The starting design is a 77-residue minibinder set against a transglycosylase SLT domain-containing protein from a Deltaproteobacteria bacterium. All structures and binding effects described here are computed, and however plausible, none has been measured.

Target sequence: MANYYLPHLVTHEVGGYPLWELAYPRPYWPQLKSFSRKAGIDPYFALAIMREESHFNPRALSSSKAMGLMQLMPGTAKHVARKKNIELKKKEDIYNPELNTLLGHFILEGFLNASSLNLFTQQGATMRDRTTCLNGLSAGKGENPLDAFVEQIPFNETKNYVKRVYLSYKLYKQIYSS

Starting binder sequence: MAYFFDFDFFDFDDDDDDWDDYDGYEDYRKQSRKLLEIFLDFIENRGLSDDDAEDLFFIYLLAFKFNQKKFFKKRSN

Here is the predicted structure of the unmutated complex.
């Protein structure tokens, strides 16, 4: 398993402060953590997304007109805000850190809920039961199954995005989770 | 599988006139279906631990969300 933990980063403290917290900051943390909990989303997953989307710049604007911390498309932001009875008085409201993060979490929550319902209906068994049955079959494989899945994502742009966000997510979990 | 990726289910349906003019729906549906099929194969056939299966699910959601962003950026203006 290639340097999945970046152990040199996690264990490498210089001068009494860890270098990894400088590279993986938690800006807006209390607000983001609260929204993630309400949405049923790991807050480090949301942090990893925000890091990759805007590098924590609340004024970020892409060439495709995605706006703010979670790079929301204005039409999607307006649509979701309307569904949640949140007033967007003007387009520039999307740059507001609290509002951008809230709407971004509603978008992610919507996808999670739809995916979870369909997945559970189609599978019929818990992942825990399958893991117990299949542990012997996956043992001895040289390739990490998550890496194998990522490499099968059919679009290079999507694949590279997923690799960056997932790495950040794992590092956030390693650096900050107990 | 087709009903799982019906975007009417995802809410973007409050104003049907906006979506009627967007040519990306069919490409998005095809790409989303392909991604789901790969995900289900890995969940069902690769012997994942509970932790790996959970991480795979988040990876799938990232890919799905990113593809949606690509196909609906036209509506932002």
């Amino acid at each position: 398993m290639a340097n999945y933990y970046l152990p040199h980063l996690v264990t490498h403290e210089v001068g009494g402060y860890p270098l990894w917290e400088l590279a993986y900051p938690r800006p807006y943390w209390p607000q983001l953590k609260s929204f993630s909990r309400k949405a049923g989303i790991d807050p480090y997953f949301a942090l990893a997304i925000m890091r990759e989307e805007s590098h924590f710049n609340p004024r970020a604007l892409s060439s495709s007109k995605a706006m703010g911390l979670m790079q929301l498309m204005p039409g999607t932001a307006k649509h979701v805000a309307r569904k949640k009875n949140i007033e967007l008085k003007k387009k520039e409201d999307i740059y507001n850190p609290e509002l951008n993060t809230l709407l971004g979490h509603f978008i992610l929550e919507g996808f999670l809920n739809a995916s979870s319902l369909n997945l559970f209906t189609q599978q019929g068994a818990t992942m825990r039961d399958r893991t117990t049955c299949l542990n012997g079959l996956s043992a001895g494989k040289g390739e990490n199954p998550l890496d194998a899945f990522v490499e099968q994502i059919p679009f290079n742009e999507t694949k590279n995005y997923v690799k960056r966000v997932y790495l950040s997510y794992k590092l956030y979990k390693q650096i900050y989770s107990s | 599988m087709a009903y799982f990726f019906d975007f009417d289910f995802f809410d973007f349906d409050d104003d049907d006139d906006d979506w009627d003019d967007y040519d990306g729906y069919e490409d998005y549906r095809k790409q989303s279906r392909k991604l789901l099929e790969i995900f289900l194969d890995f969940i069902e056939n690769r012997g994942l631990s509970d932790d790996d299966a959970e991480d795979l699910f988040f990876i799938y959601l990232l890919a799905f969300k990113f593809n949606q962003k690509k196909f609906f950026k036209k509506r932002s203006n």

The binder's second helix lies along a largely hydrophobic surface, where its Leu56, Ile59 and Leu62 meet target residues including Phe45, Leu146, Phe149 and Val165. Its first helix adds Ile38, Phe39 and Phe42 around target Phe149, while phenylalanines in its N-terminal loop rest near target Ala114. Among the polar links are salt bridges from binder Asp55 to target Lys170 and from binder Lys69 to target Glu53. Every change below is made in the binder, and the starting design is the first lead.

Changing aspartate 11 to tryptophan and lysine 73 to valine is expected to leave affinity about the same. In the N-terminal loop, Asp11 lies against target Lys83, whereas the tryptophan finds no lasting partner. Late in the second helix, Val73 only grazes target Ser64, which the lysine packs against. Neither original contact seems to matter much, and the lead stays.

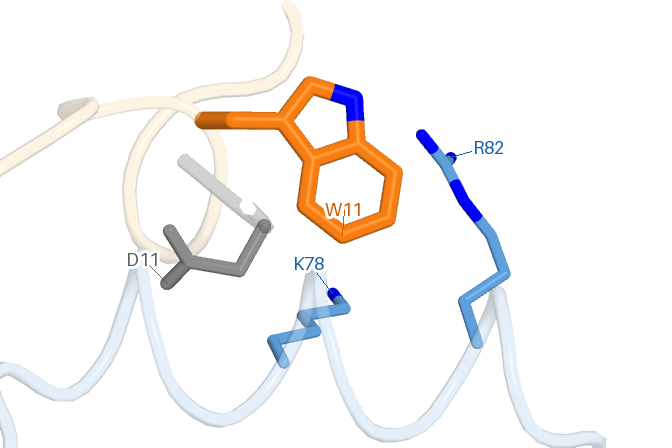
Aspartate 11 to tryptophan near target Lys78 and Arg82, with the old binder overlaid on the new pose; close-ups show old side chains in gray, new ones in orange and target residues in blue. In every panel, a dashed line is a polar contact in that particular model; a bond that most other predictions lack is treated as absent in the text.

The mutant with lysine 34 to leucine and alanine 53 to valine scores level with the current lead. Leu34 gives the first helix a new contact with target Pro154, but Val53, in the second helix, loses the alanine's contact with target Met127. The binder shifts, and its Phe10 and Phe57 give up some packing. Gains and losses may cancel, and neither change is kept.

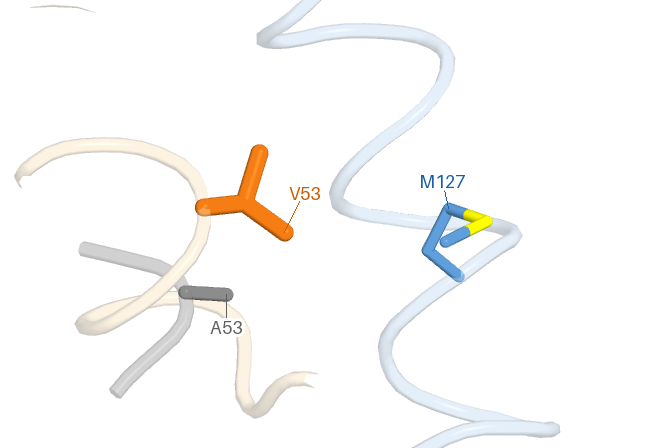
Alanine 53 to valine, with target Met127.

Leucine 56 to aspartate, together with lysine 73 to glutamine, is expected to reduce affinity sharply. The mutant cannot be placed on the target with confidence. In the lead, Leu56 sits against target Leu146 and Phe149, where a carboxylate would be shielded from water with no charge to balance it. Since position 73 has already tolerated valine, the aspartate is the likelier cause.

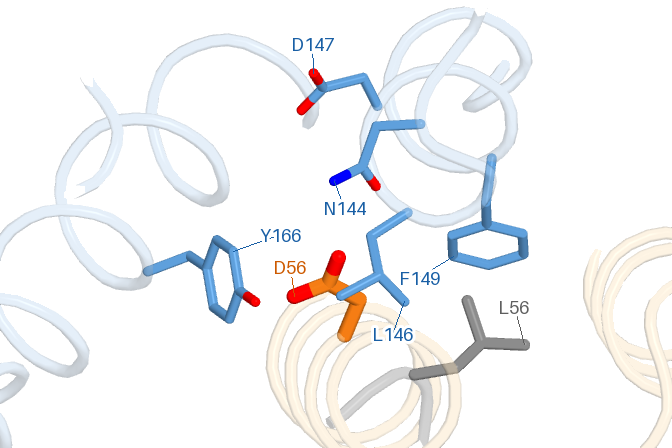
Leucine 56 to aspartate, overlaid on the earlier pose, with target Asn144, Leu146, Asp147, Phe149 and Tyr166.

With arginine 46 to tyrosine and isoleucine 59 to leucine, the mutant scores above the current lead and replaces it. Arg46, in the loop between the helices, only brushes target Ser138 and Gln152. The tyrosine packs against target Ala139 and Pro145 and hydrogen-bonds to the Ala139 backbone. Leu59 keeps the isoleucine's contacts with target Leu146, Phe149, Val162 and Tyr166, though not Val150, and the pose shifts at the cost of binder Asp55's salt bridge. The new loop contacts could help, as could leucine's greater preference for helices, but their shares cannot be separated.

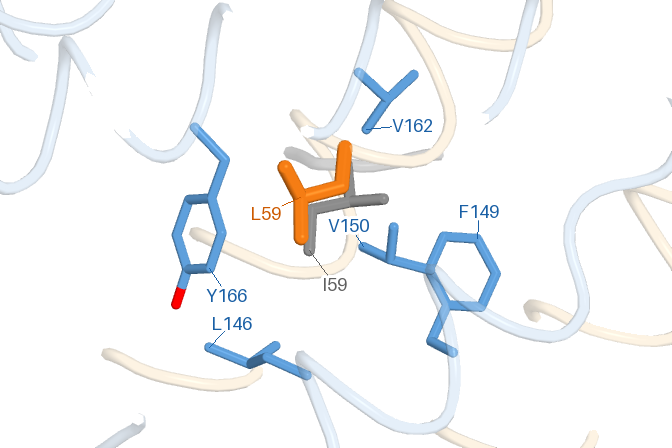
Isoleucine 59 to leucine, among target Leu146, Phe149, Val150, Val162 and Tyr166.

A mutant carrying phenylalanine 39 to leucine and phenylalanine 42 to leucine scores far below the current lead. Both rings extend from the first helix onto target Phe149, and Phe42 also covers target Ala148 and Gln152. Leu39 hardly reaches Phe149, while Leu42 retains that contact alone. The binder moves and its Leu35 picks up target Phe149 and Ile153, but this apparently cannot replace the broad aromatic surfaces.

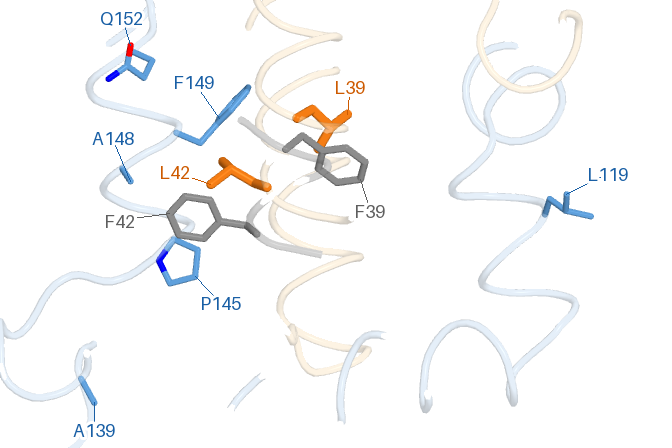
Phenylalanines 39 and 42 to leucine, with target Leu119, Ala139, Pro145, Ala148, Phe149 and Gln152.

Tyrosine 3 to leucine with aspartate 52 to phenylalanine is expected to reduce affinity greatly. No reliable pose emerges. In the lead, Tyr3 in the N-terminal loop has no steady partner, and Asp52 only skims target Leu146, so the contacts do not explain the drop. A bulky ring early in the second helix might disturb how that helix seats.

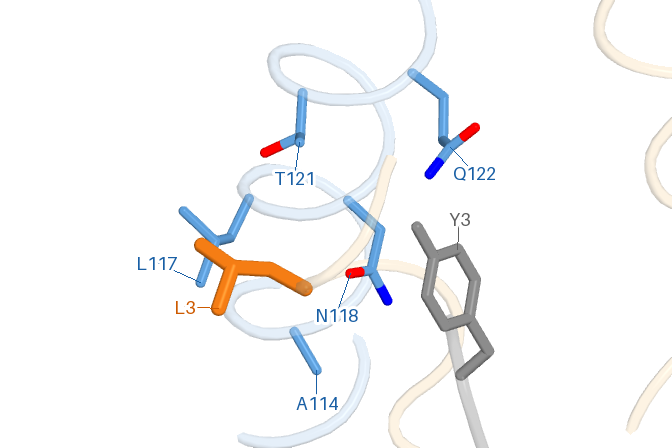
Tyrosine 3 to leucine, overlaid on the earlier pose, near target Ala114, Leu117, Asn118, Thr121 and Gln122.

Combining aspartate 27 to glycine with leucine 59 to serine puts the mutant far below the current lead. Its placement is uncertain. Serine is too small and polar to fill the space among target Leu146, Phe149, Val162 and Tyr166, which accepts both leucine and isoleucine. That is the probable problem, although glycine could also loosen the first helix, where Asp27 makes no regular target contact.

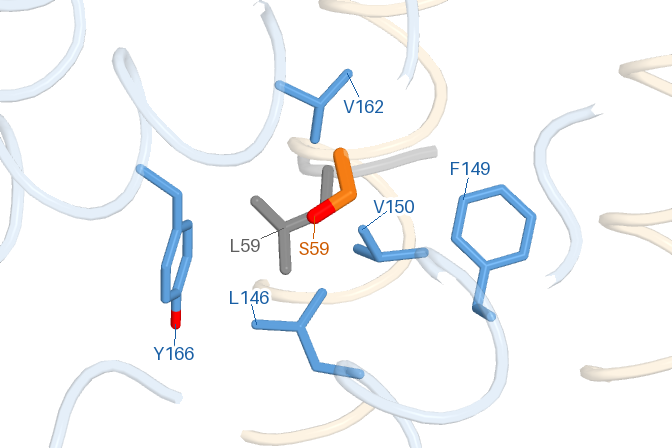
Leucine 59 to serine, with target Leu146, Phe149, Val150, Val162 and Tyr166.

For leucine 56 to phenylalanine plus leucine 62 to isoleucine, a large reduction in affinity is expected. The mutant has no dependable pose, even though both side chains stay hydrophobic. In the lead, Leu56 fits against target Leu146 and Phe149, and Leu62 against target Ile49, Tyr161 and Val165. A ring may be too large for the first site, or isoleucine's branch near the backbone may fit the second poorly. Shape seems to count here as well as hydrophobicity.

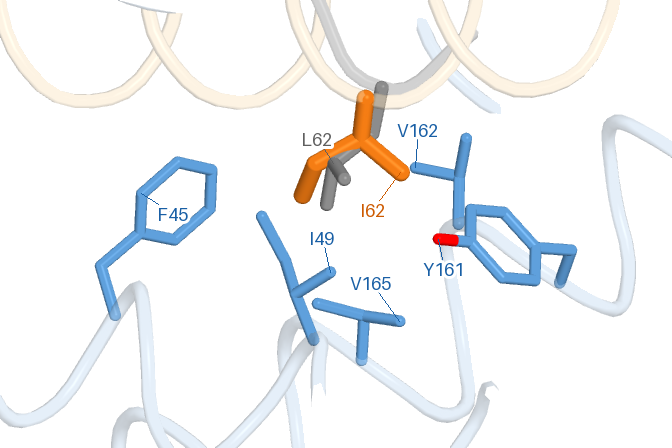
Leucine 62 to isoleucine, with target Phe45, Ile49, Tyr161, Val162 and Val165.

Alanine 2 to arginine and phenylalanine 58 to isoleucine are together expected to enhance affinity, and this mutant becomes the current lead. Position 2 has no stable target contact in either form. In the second helix, Phe58 touches target Ile41 and Phe45, while Ile58 touches Phe45 and Tyr169. As the pose adjusts, binder Asp55 regains its salt bridge to target Lys170, binder Lys65 forms one with target Glu53, and binder Tyr60 reaches target Phe149. The smaller side chain may let the helix settle better, though it is not tested alone.

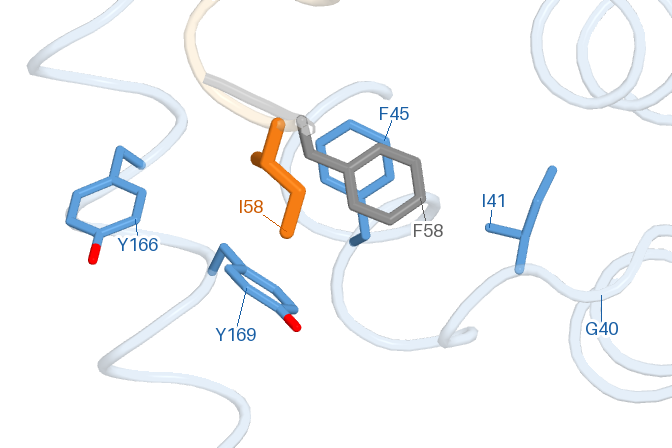
Phenylalanine 58 to isoleucine, with target Gly40, Ile41, Phe45, Tyr166 and Tyr169.

The pairing of leucine 36 to tyrosine and asparagine 45 to lysine scores far below the current lead. Neither first-helix position holds a target contact before or after. Elsewhere, binder Phe5 gains target Ala114 and binder Phe71 loses target Phe155. These small differences leave so large a drop unexplained.

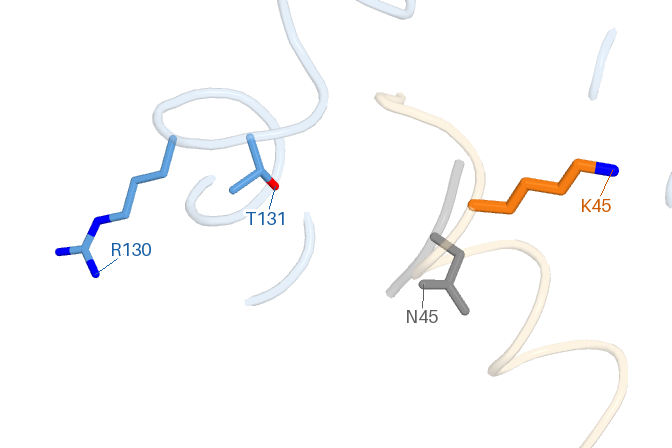
Asparagine 45 to lysine, near target Arg130 and Thr131.

Little difference in affinity is expected from glutamate 44 to lysine with phenylalanine 66 to lysine, and the lead is retained. Lys44 loses the glutamate's faint touch on target Met127. In the second helix, Lys66 lies along target Glu157, Thr158 and Tyr161 as the ring does, and adds a salt bridge to Glu157 in a shifted pose. Its long chain and charged tip seem a fair substitute on this partly polar patch.

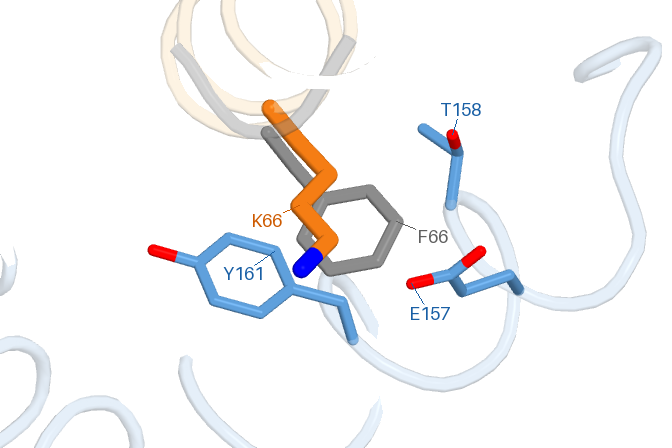
Phenylalanine 66 to lysine, with target Glu157, Thr158 and Tyr161.

With glutamine 31 to phenylalanine and glutamine 68 to arginine, the mutant scores below the current lead. In the first helix, Phe31 keeps the glutamine's contact with target Phe155 and adds Pro154. In the second, Gln68 hydrogen-bonds to target Thr76, whereas Arg68 has no settled partner. The lost bond may outweigh the extra packing.

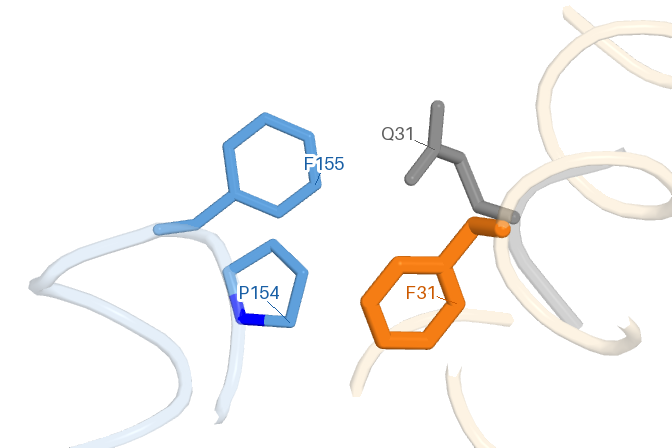
Glutamine 31 to phenylalanine, with target Pro154 and Phe155.

Glutamate 44 to lysine, this time with aspartate 55 to glutamate, is expected to reduce affinity substantially. Lys44 only grazes target Met127 and Arg130. Asp55 packs against target Leu146 and Tyr166, hydrogen-bonds to Tyr166 and pairs with Lys170, but Glu55 keeps only Leu146. The binder shifts, also losing its Lys65 salt bridge and Phe71 packing. Because Lys44 is tolerated in the earlier pairing, suspicion falls on Glu55, whose extra methylene probably carries the charge out of position.

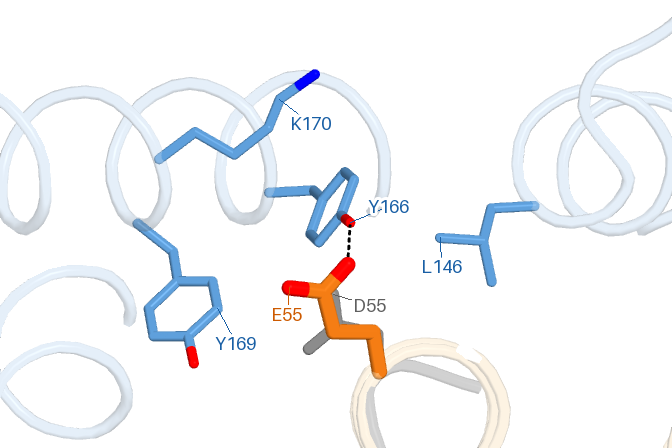
Aspartate 55 to glutamate, with target Leu146, Tyr166, Tyr169 and Lys170.

The mutant with asparagine 67 to leucine and lysine 70 to isoleucine scores above the current lead and takes its place. Leu67 trades a hydrogen bond to target Thr158 for packing on target Phe155. Ile70 gives up the lysine's salt bridge to target Glu157 but touches both that residue and Phe155. The pose moves, and binder Leu62 gains target Tyr166. Covering the Phe155 ring with two nonpolar side chains from the second helix appears to be worth more than the two polar links.

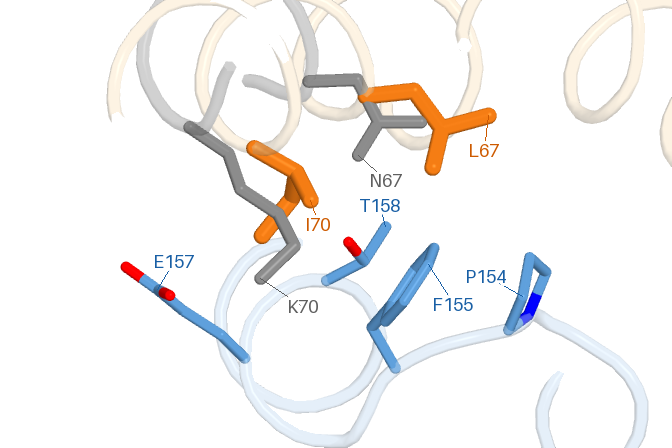
Asparagine 67 to leucine and lysine 70 to isoleucine, with target Pro154, Phe155, Glu157 and Thr158.

Aspartate 18 to glutamate with lysine 65 to isoleucine scores on a par with the current lead and is not carried forward. Loop position 18 stays clear of the target. Lys65 pairs with target Glu53, hydrogen-bonds to Tyr161 and lies against Leu108 and Phe111. In a shifted pose, Ile65 instead packs against target Phe45 and Phe111, which may make up for the lost polar bonds.

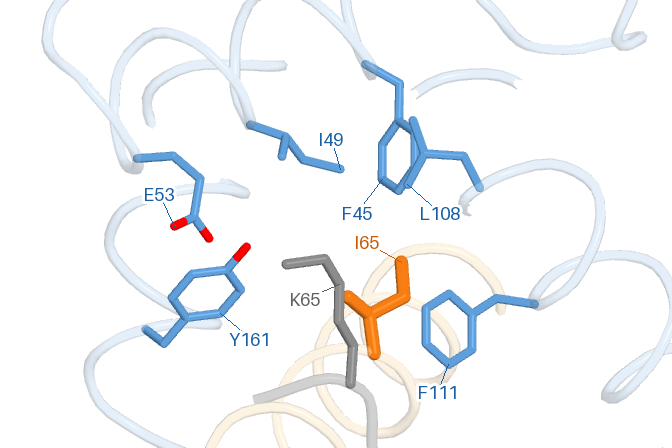
Lysine 65 to isoleucine, with target Phe45, Ile49, Glu53, Leu108, Phe111 and Tyr161.

When alanine 53 to tyrosine is joined by lysine 65 to valine, affinity is expected to fall steeply. Ala53 sits against target Thr131, while the much larger tyrosine meets Met127. Val65 keeps only target Phe111, with neither lysine's polar bonds nor isoleucine's reach to Phe45. The binder moves and its Leu61 leaves target Leu112. Crowding at 53, too little bulk at 65, or both could be responsible.

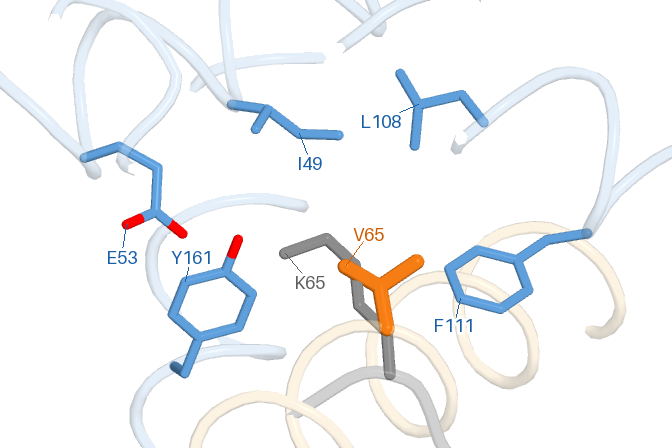
Lysine 65 to valine, with target Ile49, Glu53, Leu108, Phe111 and Tyr161.

The best design overall carries alanine 2 to arginine, arginine 46 to tyrosine, phenylalanine 58 to isoleucine, isoleucine 59 to leucine, asparagine 67 to leucine and lysine 70 to isoleucine. It scores far above the start, and its interface is predicted with confidence. Tyr46's earlier contacts do not persist in this model, so its role is uncertain.

Final binder sequence: MRYFFDFDFFDFDDDDDDWDDYDGYEDYRKQSRKLLEIFLDFIENYGLSDDDAEDLFILYLLAFKFLQKIFFKKRSN

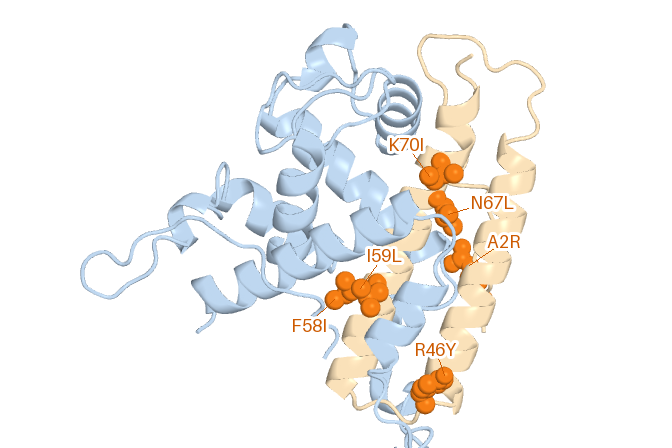
The final complex, with the target in pale blue, the binder in pale orange and side chains that differ from the start as orange spheres.

Against this target, the predictions favor a helix with closely fitted aliphatic side chains: binder Leu56 and Leu59 at target Leu146 and Phe149, Ile58 at target Phe45 and Tyr169, Leu62 at target Ile49 and Val165, and Leu67 and Ile70 over target Phe155. They also favor aromatic rings at binder positions 39 and 42 beside target Phe149, and a short aspartate at 55 for target Tyr166 and Lys170. Binder position 65 accepts lysine or isoleucine, and 66 accepts phenylalanine or lysine. With the caution that every change is tested in a pair, the predictions argue against polar residues at binder positions 56 and 59, smaller side chains at 39 and 42, a longer acid at 55, and bulky rings at 52, 53 or 56.